Binding a mixed greasy and basic surface on chorismate pyruvate-lyase

A site that puts greasy side chains beside arginines and exposed backbone poses a chemical problem: a binder must cover the nonpolar surface without depriving nearby charges and hydrogen-bonding groups of partners. Here that site lay on the probable chorismate pyruvate-lyase of Chromohalobacter salexigens, and the binder was a 68-residue minibinder with two helices. All structures and binding effects described here were predicted by computer, and none was measured at the bench.

Target sequence: MSPDRFPGWPHWLPIAAQRPRMSPDWWPWVASRDSLTARLRIASPRPFSVRLLTQGVTRPRLDEAQALGLPHRTHVWHREVLLRLGNASWVAARSVAPLEGLSGARLCTLGERSLGSWLFRQPNLERGPIEAIRAPAMTGLDAWRGDAGPWGRRSLLRVGRTRILVQEFFLAAMAADLSLPSR

Starting binder sequence: HHHHHHDDDGLTFEEIADRMYEKFLEQYRYMRKKADENDDDDDLEEELERFIEEFFRTLEEFQEWIAQ

Here is the predicted structure of the unmutated complex.
Amino acid sequence: MSPDRFPGWPHWLPIAAQRPRMSPDWWPWVASRDSLTARLRIASPRPFSVRLLTQGVTRPRLDEAQALGLPHRTHVWHREVLLRLGNASWVAARSVAPLEGLSGARLCTLGERSLGSWLFRQPNLERGPIEAIRAPAMTGLDAWRGDAGPWGRRSLLRVGRTRILVQEFFLAAMAADLSLPSR
Amino acid sequence: HHHHHHDDDGLTFEEIADRMYEKFLEQYRYMRKKADENDDDDDLEEELERFIEEFFRTLEEFQEWIAQ
């Protein structure tokens, strides 16, 4: 992707628009509406673990603010984790939620569990369209330890007034371990 | 603090956390608006950042106390 055409902007597109450039082996990972955690556990015999990198209040990235319909300076809650199989980091995940719509009771239950985990259990969960990005040099996750893989995905989840933008970047170690293509 | 879960009003820990957060949001909206109206005043933005950090530290301490 030429930086001269779209400097500084991530290129999130609907998955249908990315599909012609995506190998068939990646589609089930990027397009799945099922639990990513469950799929990861099935895909490897190694122990699954989650490593918290950071969480708290921050300012959203520009693309995140646009996806959430937030003003430029509005603060959000964020959480960044690595999803690991054995010692390999397979997914870097960043979740962003507007402060409006969160509650103290919900925030107090964030200890070992995430807002995303809670949201996926709710029967009235509304899931927005999945968007995908070709995993370019642009990264929002400075805590990545491995090479970026070919794909990232995101979608907006909603239950009542609670909204969370979930972003998942499939890492090079996952592609290597599962013999997935570079595209 | 041996009886934090049995406040004078009999509030649950969820209700206490929700009241704390509602007060946080009220103050946040005020400080955000004030900083936006004076967008050349970096001290207001720094004050807002400190307020946010202090609130979430307090909420984390409350969560840890409940989990004991």

In the starting model, binder helix 1 ran along target residues L99 to L107 and reached target R73 and H75. Helix 2 met target V57, R59, H75, W77, L107 and C108. A script chose the mutations and applied each set to the best design so far, called the reference. Below, target residues are labelled as such, and all others belong to the binder.

1. I52->V/Q63->A shortened two residues of helix 2. I52 had rested against target V57 and H75, while Q63 had touched target C108 and hydrogen-bonded to its backbone. Grafting these mutations onto the starting binder slightly improved its predicted grip, and this design became the reference. V52 kept the same partners, and A63 still touched target C108 without the hydrogen bond. That bond was apparently dispensable, and alanine's preference for helices may have helped, though neither mutation was tested alone.

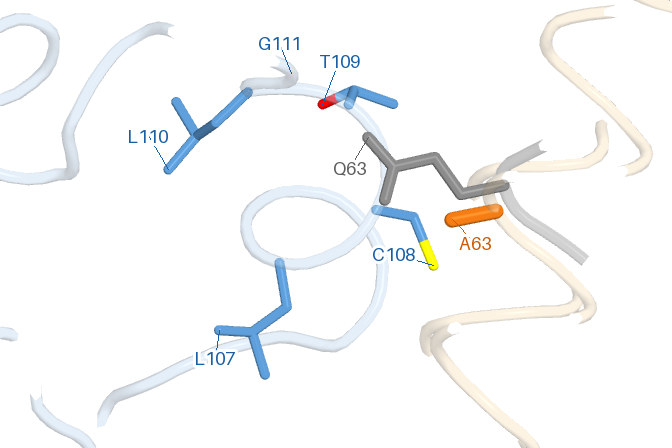
Q63->A beside target L107 to G111, with the old side chain in gray, the new one in orange and target residues in blue. Each close-up shows one of several predicted models, with close polar atoms joined by dashes; some don't hold up in repeat predictions, and the text doesn't count them.

2. A17->P/R32->Q altered helix 1. A17 had sat against target G104, and R32 had hydrogen-bonded to the backbone of target R73 while lying near the like charges of target R59 and R73. This binder was a weaker predicted hit than the reference and was dropped. P17 touched target G104, A105 and C108, but E14 and D18 no longer packed against target A105, and Q32 only grazed the target. Proline lacks the backbone NH that a helix needs, so local distortion was a likely cause.

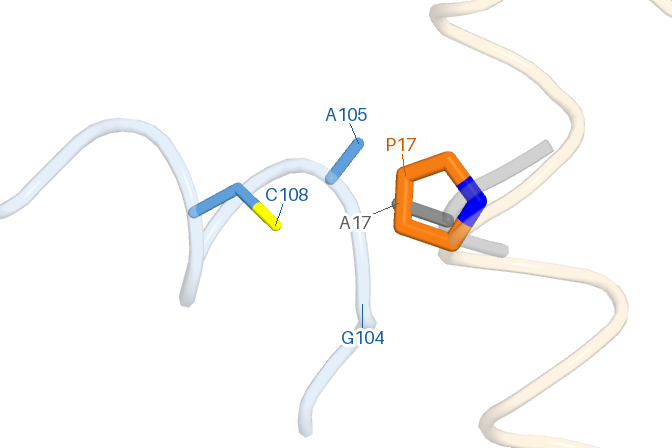
A17->P with target G104, A105 and C108.

3. Y21->I/R29->K/V52->I/E60->R involved both helices. Y21 had hydrogen-bonded to the backbone of target L99 and lain against target L102, S103, G104 and L107. R29 had formed a salt bridge with target E100, V52 had touched target V57 and H75, and E60 had lacked a regular partner. The variant showed a large loss in predicted affinity and was discarded. It could not be placed reliably on the target, so no new contacts could be read. Removing the well-connected tyrosine was a plausible cause, but the other mutations may have contributed.

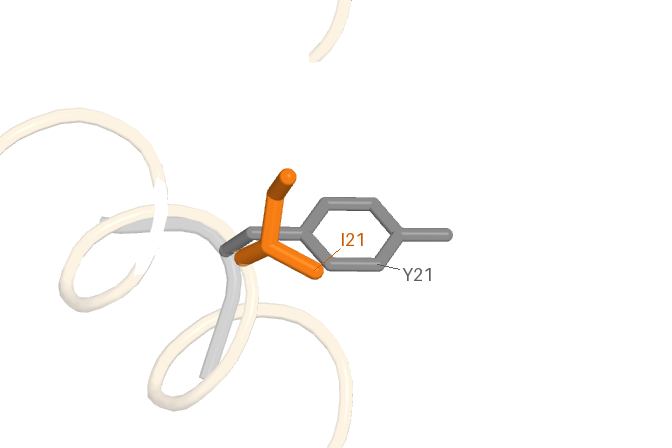
Y21->I, with the old binder superimposed on the new pose and no target residue near enough to draw.

4. E14->M/D39->W/V52->F/A63->W introduced large hydrophobic side chains. E14 had touched target A105 and T109, and D39, in the connecting loop, had brushed target R73. V52 had met target V57 and H75, and A63 target C108. Set against the reference, the computed affinity came out far behind, and the design was dropped. Again no trustworthy bound arrangement emerged. Rings at 52 and 63 may have been too bulky to let helix 2 settle against the target.

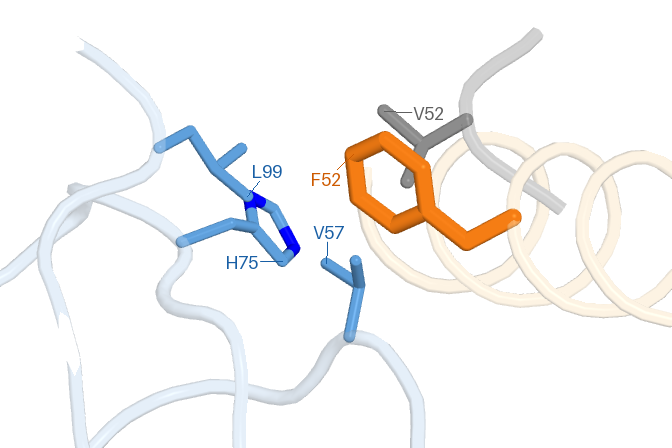
V52->F with target V57, H75 and L99.

5. E26->K reversed a charge on helix 1, at a position that had made no lasting contact with the target. With it installed, the design was predicted to be a superior binder and became the reference. K26 made no lasting contact either, so the contacts did not explain the gain. One possibility was that lysine eased repulsion within this very acidic binder.

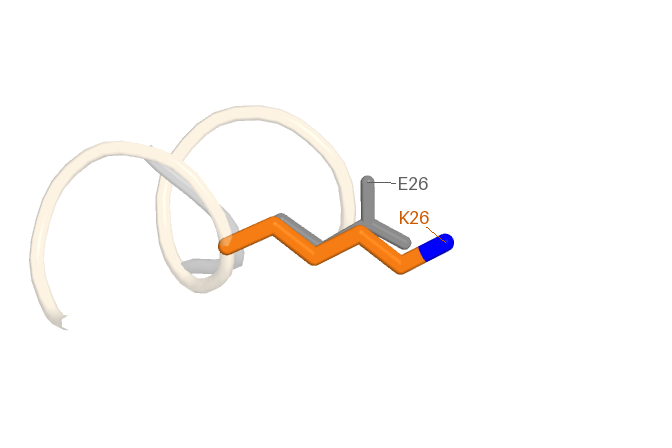
E26->K, with no target residue near enough to draw.

6. E45->F/E49->D changed two acids on helix 2. Both had formed salt bridges with target R59, and E49 had also hydrogen-bonded to target H75. Adding the pair to the reference left its predicted grip about the same, so it was not kept. D49 preserved both interactions despite its shorter reach, while F45 leaned on target R73, and R32 lost its backbone hydrogen bond there. The new packing may have roughly offset the lost polar contacts.

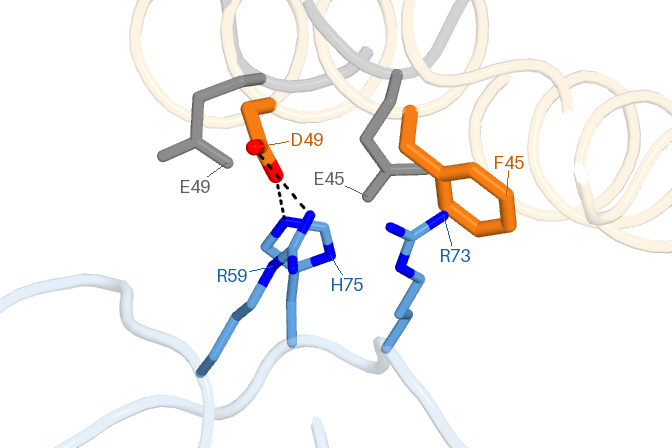
E45->F and E49->D with target R59, R73 and H75.

7. E49->D/E53->Y again shortened the acid that had bound target R59 and H75, and also replaced E53, which had had no consistent partner. This binder was a stronger predicted hit and became the reference. D49 held the salt bridge and hydrogen bond, Y53 reached target V57, and F56 gained contact with target L99. Covering the nonpolar valine with a ring plausibly extended the hydrophobic interface, although the tyrosine was not tested separately.

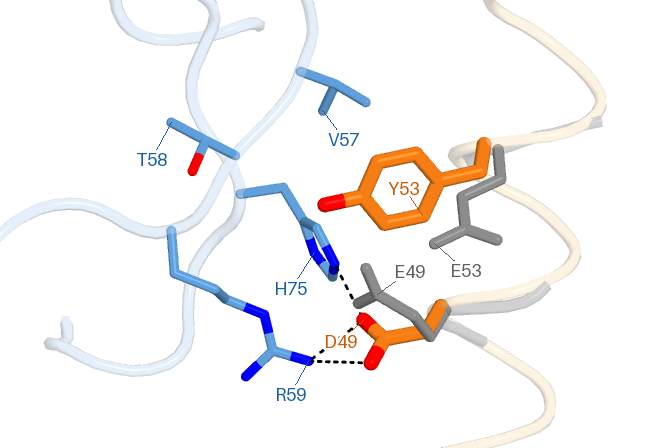
E49->D and E53->Y with target V57, T58, R59 and H75.

8. R32->Q/F51->Y replaced the arginine that had hydrogen-bonded to the backbone of target R73, along with a phenylalanine outside the interface. Predicted affinity was roughly at parity, and the reference stayed. Q32 kept the hydrogen bond without bringing a positive charge near the target's arginines, D36 gained a salt bridge with target R73, and Y51 found no partner. These changes looked favorable, so the contacts did not explain the even result.

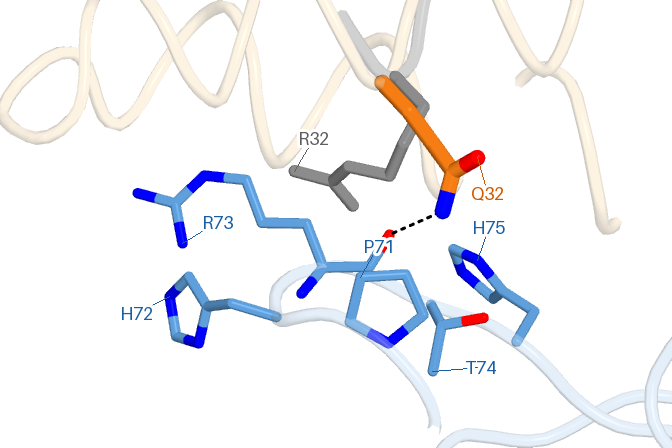
R32->Q beside target P71 to H75.

9. A17->G/R19->K/E45->F/Y53->K altered both helices. A17 had touched target G104, R19 had made no regular contact, E45 had paired with target R59 and R73, and Y53 had covered target V57. The modelled affinity came out behind that of the reference, and the design was dropped. G17 only skimmed the target and F45 lay against target R59, R73 and H75, while neither lysine engaged. Losing the ring over target V57 was a reasonable suspect, though the simultaneous mutations prevented a firm assignment.

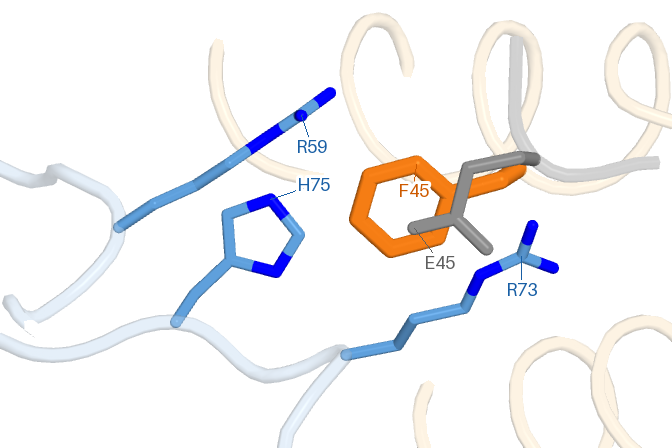
E45->F with target R59, R73 and H75.

10. R32->E/L59->F reversed one charge and enlarged one hydrophobic residue. R32 had bonded to the backbone of target R73, and L59 had nestled against target L107 and C108. With these installed, the design was expected to be an inferior binder and was set aside. E32 hydrogen-bonded to target T74 instead. F59 added contact with target G104, but nearby F56 lost target L107. The larger ring may have disturbed the packing, and glutamate could not donate a hydrogen bond to the backbone as arginine or glutamine could.

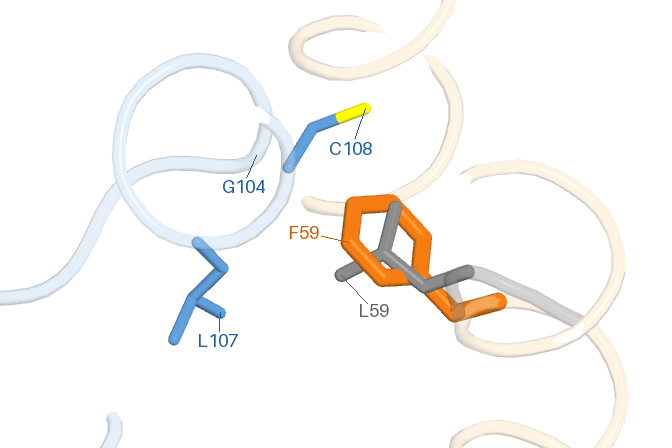
L59->F with target G104, L107 and C108.

11. A17->G/R32->Q/A35->V/E45->F combined three earlier mutations with a new one. A17 had touched target G104, R32 had bonded to the backbone of target R73, A35 had lacked a stable contact, and E45 had paired with target R59 and R73. Grafting the set onto the reference improved its predicted grip, and all four were carried forward. Q32 hydrogen-bonded to target T74 and the backbone of target R73. V35 packed against target R73 and made a backbone hydrogen bond with it, F45 lay against target R59, R73 and H75, and G17 made only glancing contact. Arginine has a hydrocarbon stem and a flat head that can stack on rings, so surrounding it with nonpolar groups and neutral hydrogen bonds probably suited this loop. The gain belonged to the combination, since valine was never tried alone.

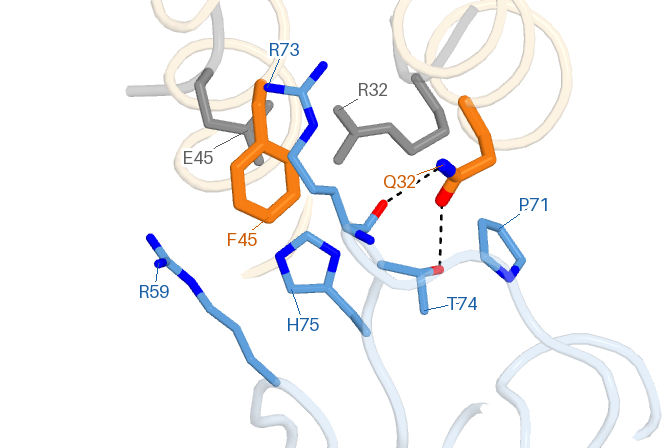
R32->Q and E45->F with target R59, P71, R73, T74 and H75.

12. E46->D shortened an acid on helix 2 that had had no regular target partner. The binder was a comparable hit to the reference in the prediction and was not adopted. D46 also stayed out of the interface, and keeping the same charge there presumably changed little.

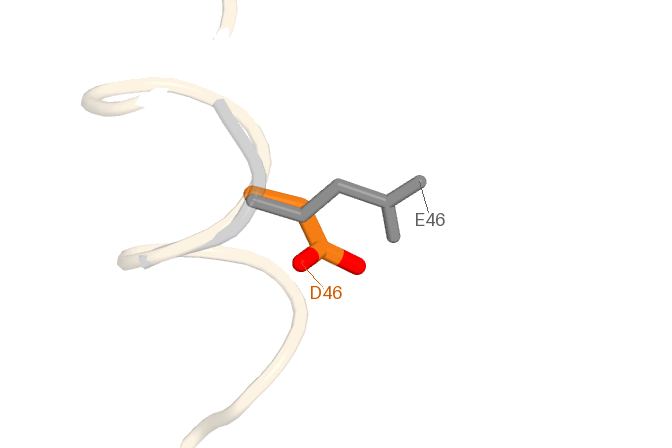
E46->D, with no target residue within drawing range.

13. F13->D put an acid in place of a helix 1 ring that had not consistently touched the target. The result was near parity in predicted affinity, leaving the reference in place. D13 just brushed target C108, which suggested a peripheral position with little need for an aromatic side chain.

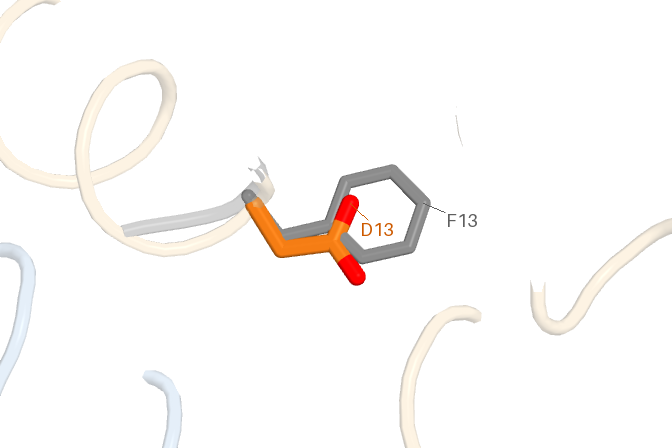
F13->D, with no target residue close enough to show.

14. E47->D shortened another helix 2 acid that had made no persistent target contact. Its computed affinity came out about even with the reference, and it was not kept. D47 gained no partner. Elsewhere, D42 lost its salt bridge to target R73 and Y53 its contact with target H75, hinting that neither interaction was decisive.

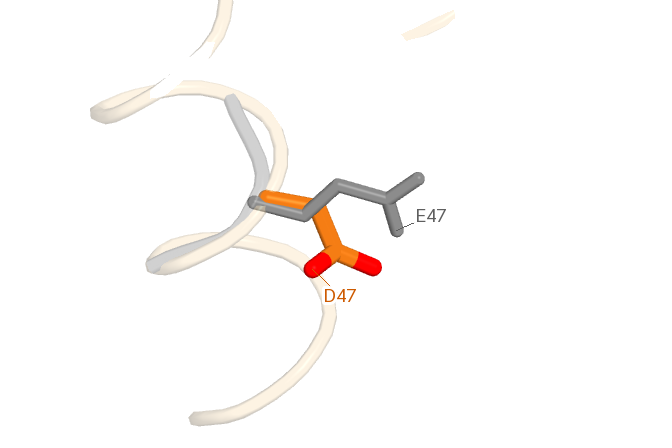
E47->D, with no target residue near enough to appear.

15. D18->S/Y21->T/D36->E/F62->I changed four contact positions. D18 had hydrogen-bonded to target S103 and the backbone of target G104 and A105. Y21 had bonded to the backbone of target L99 and lain against target L102, G104 and L107. D36 had touched target P71, and F62 target C108. With these installed, the design was predicted to be a far inferior binder and was discarded. S18 scarcely reached the target, T21 retained only target G104, I62 lost contact, and E36 still met target P71. Aspartate suits the free backbone NH groups at the start of a target helix, and tyrosine supplies both a broad ring and a far-reaching hydroxyl. The smaller residues probably filled neither role. Both designs that replaced Y21 fared very poorly, though neither isolated it.

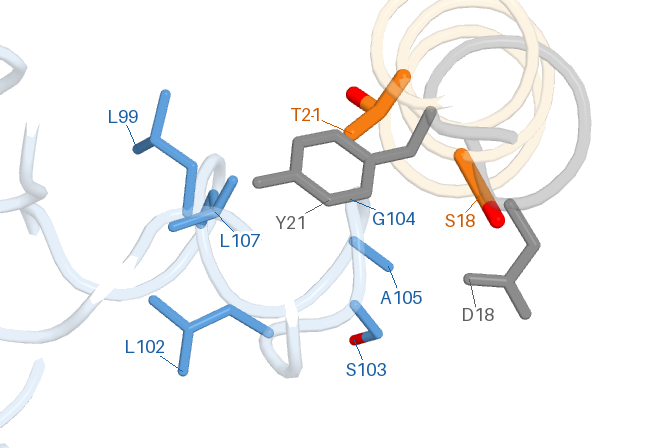
D18->S and Y21->T with target L99, L102, S103, G104, A105 and L107.

16. H4->F/E46->D changed the N-terminal histidine stretch and helix 2, at positions that had both lacked stable target contacts. Adding them left the modelled grip essentially unchanged, and the reference stood. Neither new residue engaged the target, which likely accounted for the result.

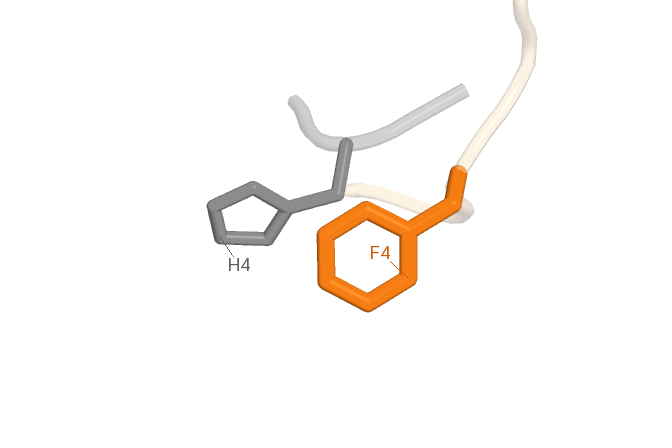
H4->F, with no target residue close enough to draw.

17. D39->P/E46->D replaced the loop residue that had made a backbone hydrogen bond with target R73, together with the noncontacting E46. This binder was predicted to be a comparable hit and was not retained. P39 only grazed target R73, and V35 stopped packing against it. The edge of the interface seemed to tolerate some loosening.

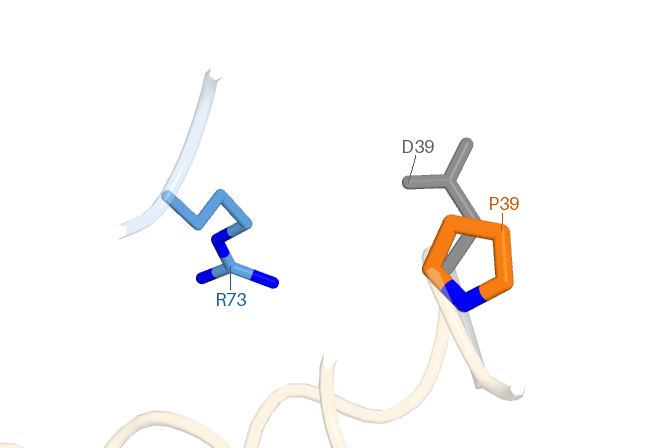
D39->P with target R73.

18. Y28->H/Y30->K/D39->P/I66->V spanned both helices and the loop. Y28 had hydrogen-bonded to target T74 and touched target L99, Y30 had had no regular partner, D39 had bonded to target R73, and I66 had touched target C108. Predicted affinity was again about at parity, and the reference stayed. H28 kept target L99 but lost the hydrogen bond, P39 here preserved the backbone bond to target R73, and K30 and V66 made no lasting contact. The lost interactions were probably minor, unless the mutations offset one another.

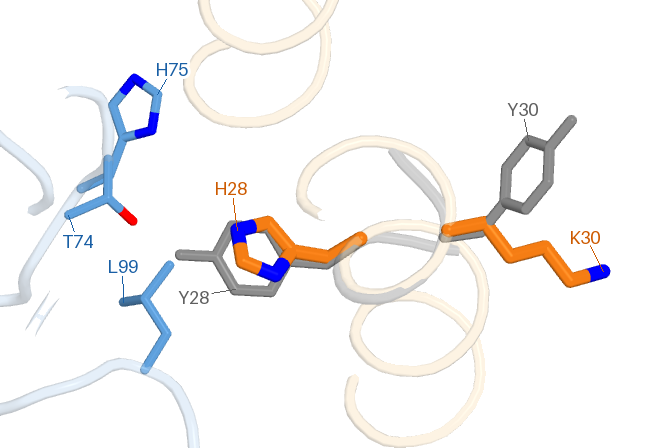
Y28->H and Y30->K with target T74, H75 and L99.

Design 11 was the best overall. It carried A17->G/E26->K/R32->Q/A35->V/E45->F/E49->D/I52->V/E53->Y/Q63->A, had a confidently modelled interface, and was predicted to bind far better than the starting binder.

Final binder sequence: HHHHHHDDDGLTFEEIGDRMYEKFLKQYRYMQKKVDENDDDDDLFEELDRFVYEFFRTLEEFAEWIAQ

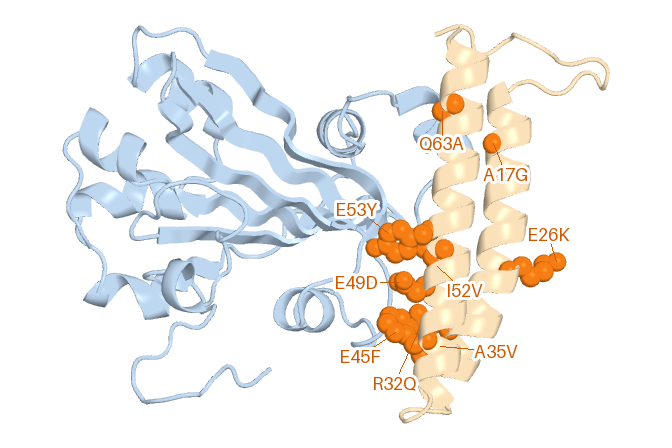
The whole final complex, with the target in pale blue, the binder in pale orange and side chains that differ from the start as orange spheres.

On helix 1, the predictions favored keeping aspartate at 18 to hydrogen-bond with target S103 to A105, and tyrosine at 21 to reach the backbone of target L99 while covering target L102 and L107. Around target R59, R73 and H75, they favored a combination of neutral glutamine at 32, valine at 35 and phenylalanine at 45, with an acid retained at 49. Those first three succeeded together with glycine at 17, whereas other designs containing Q32 or F45 brought no gain.

Along the rest of helix 2, the preferred surface was hydrophobic: a compact aliphatic residue at 52, rings at 53 and 56 over target V57, leucine at 59 and alanine at 63. Lysine at 26 improved predicted binding without any steady target contact. The features to avoid, each seen only alongside other mutations, were proline at 17, smaller residues at 18 and 21, glutamate at 32, lysine at 53, and bulky rings at 52, 59 or 63.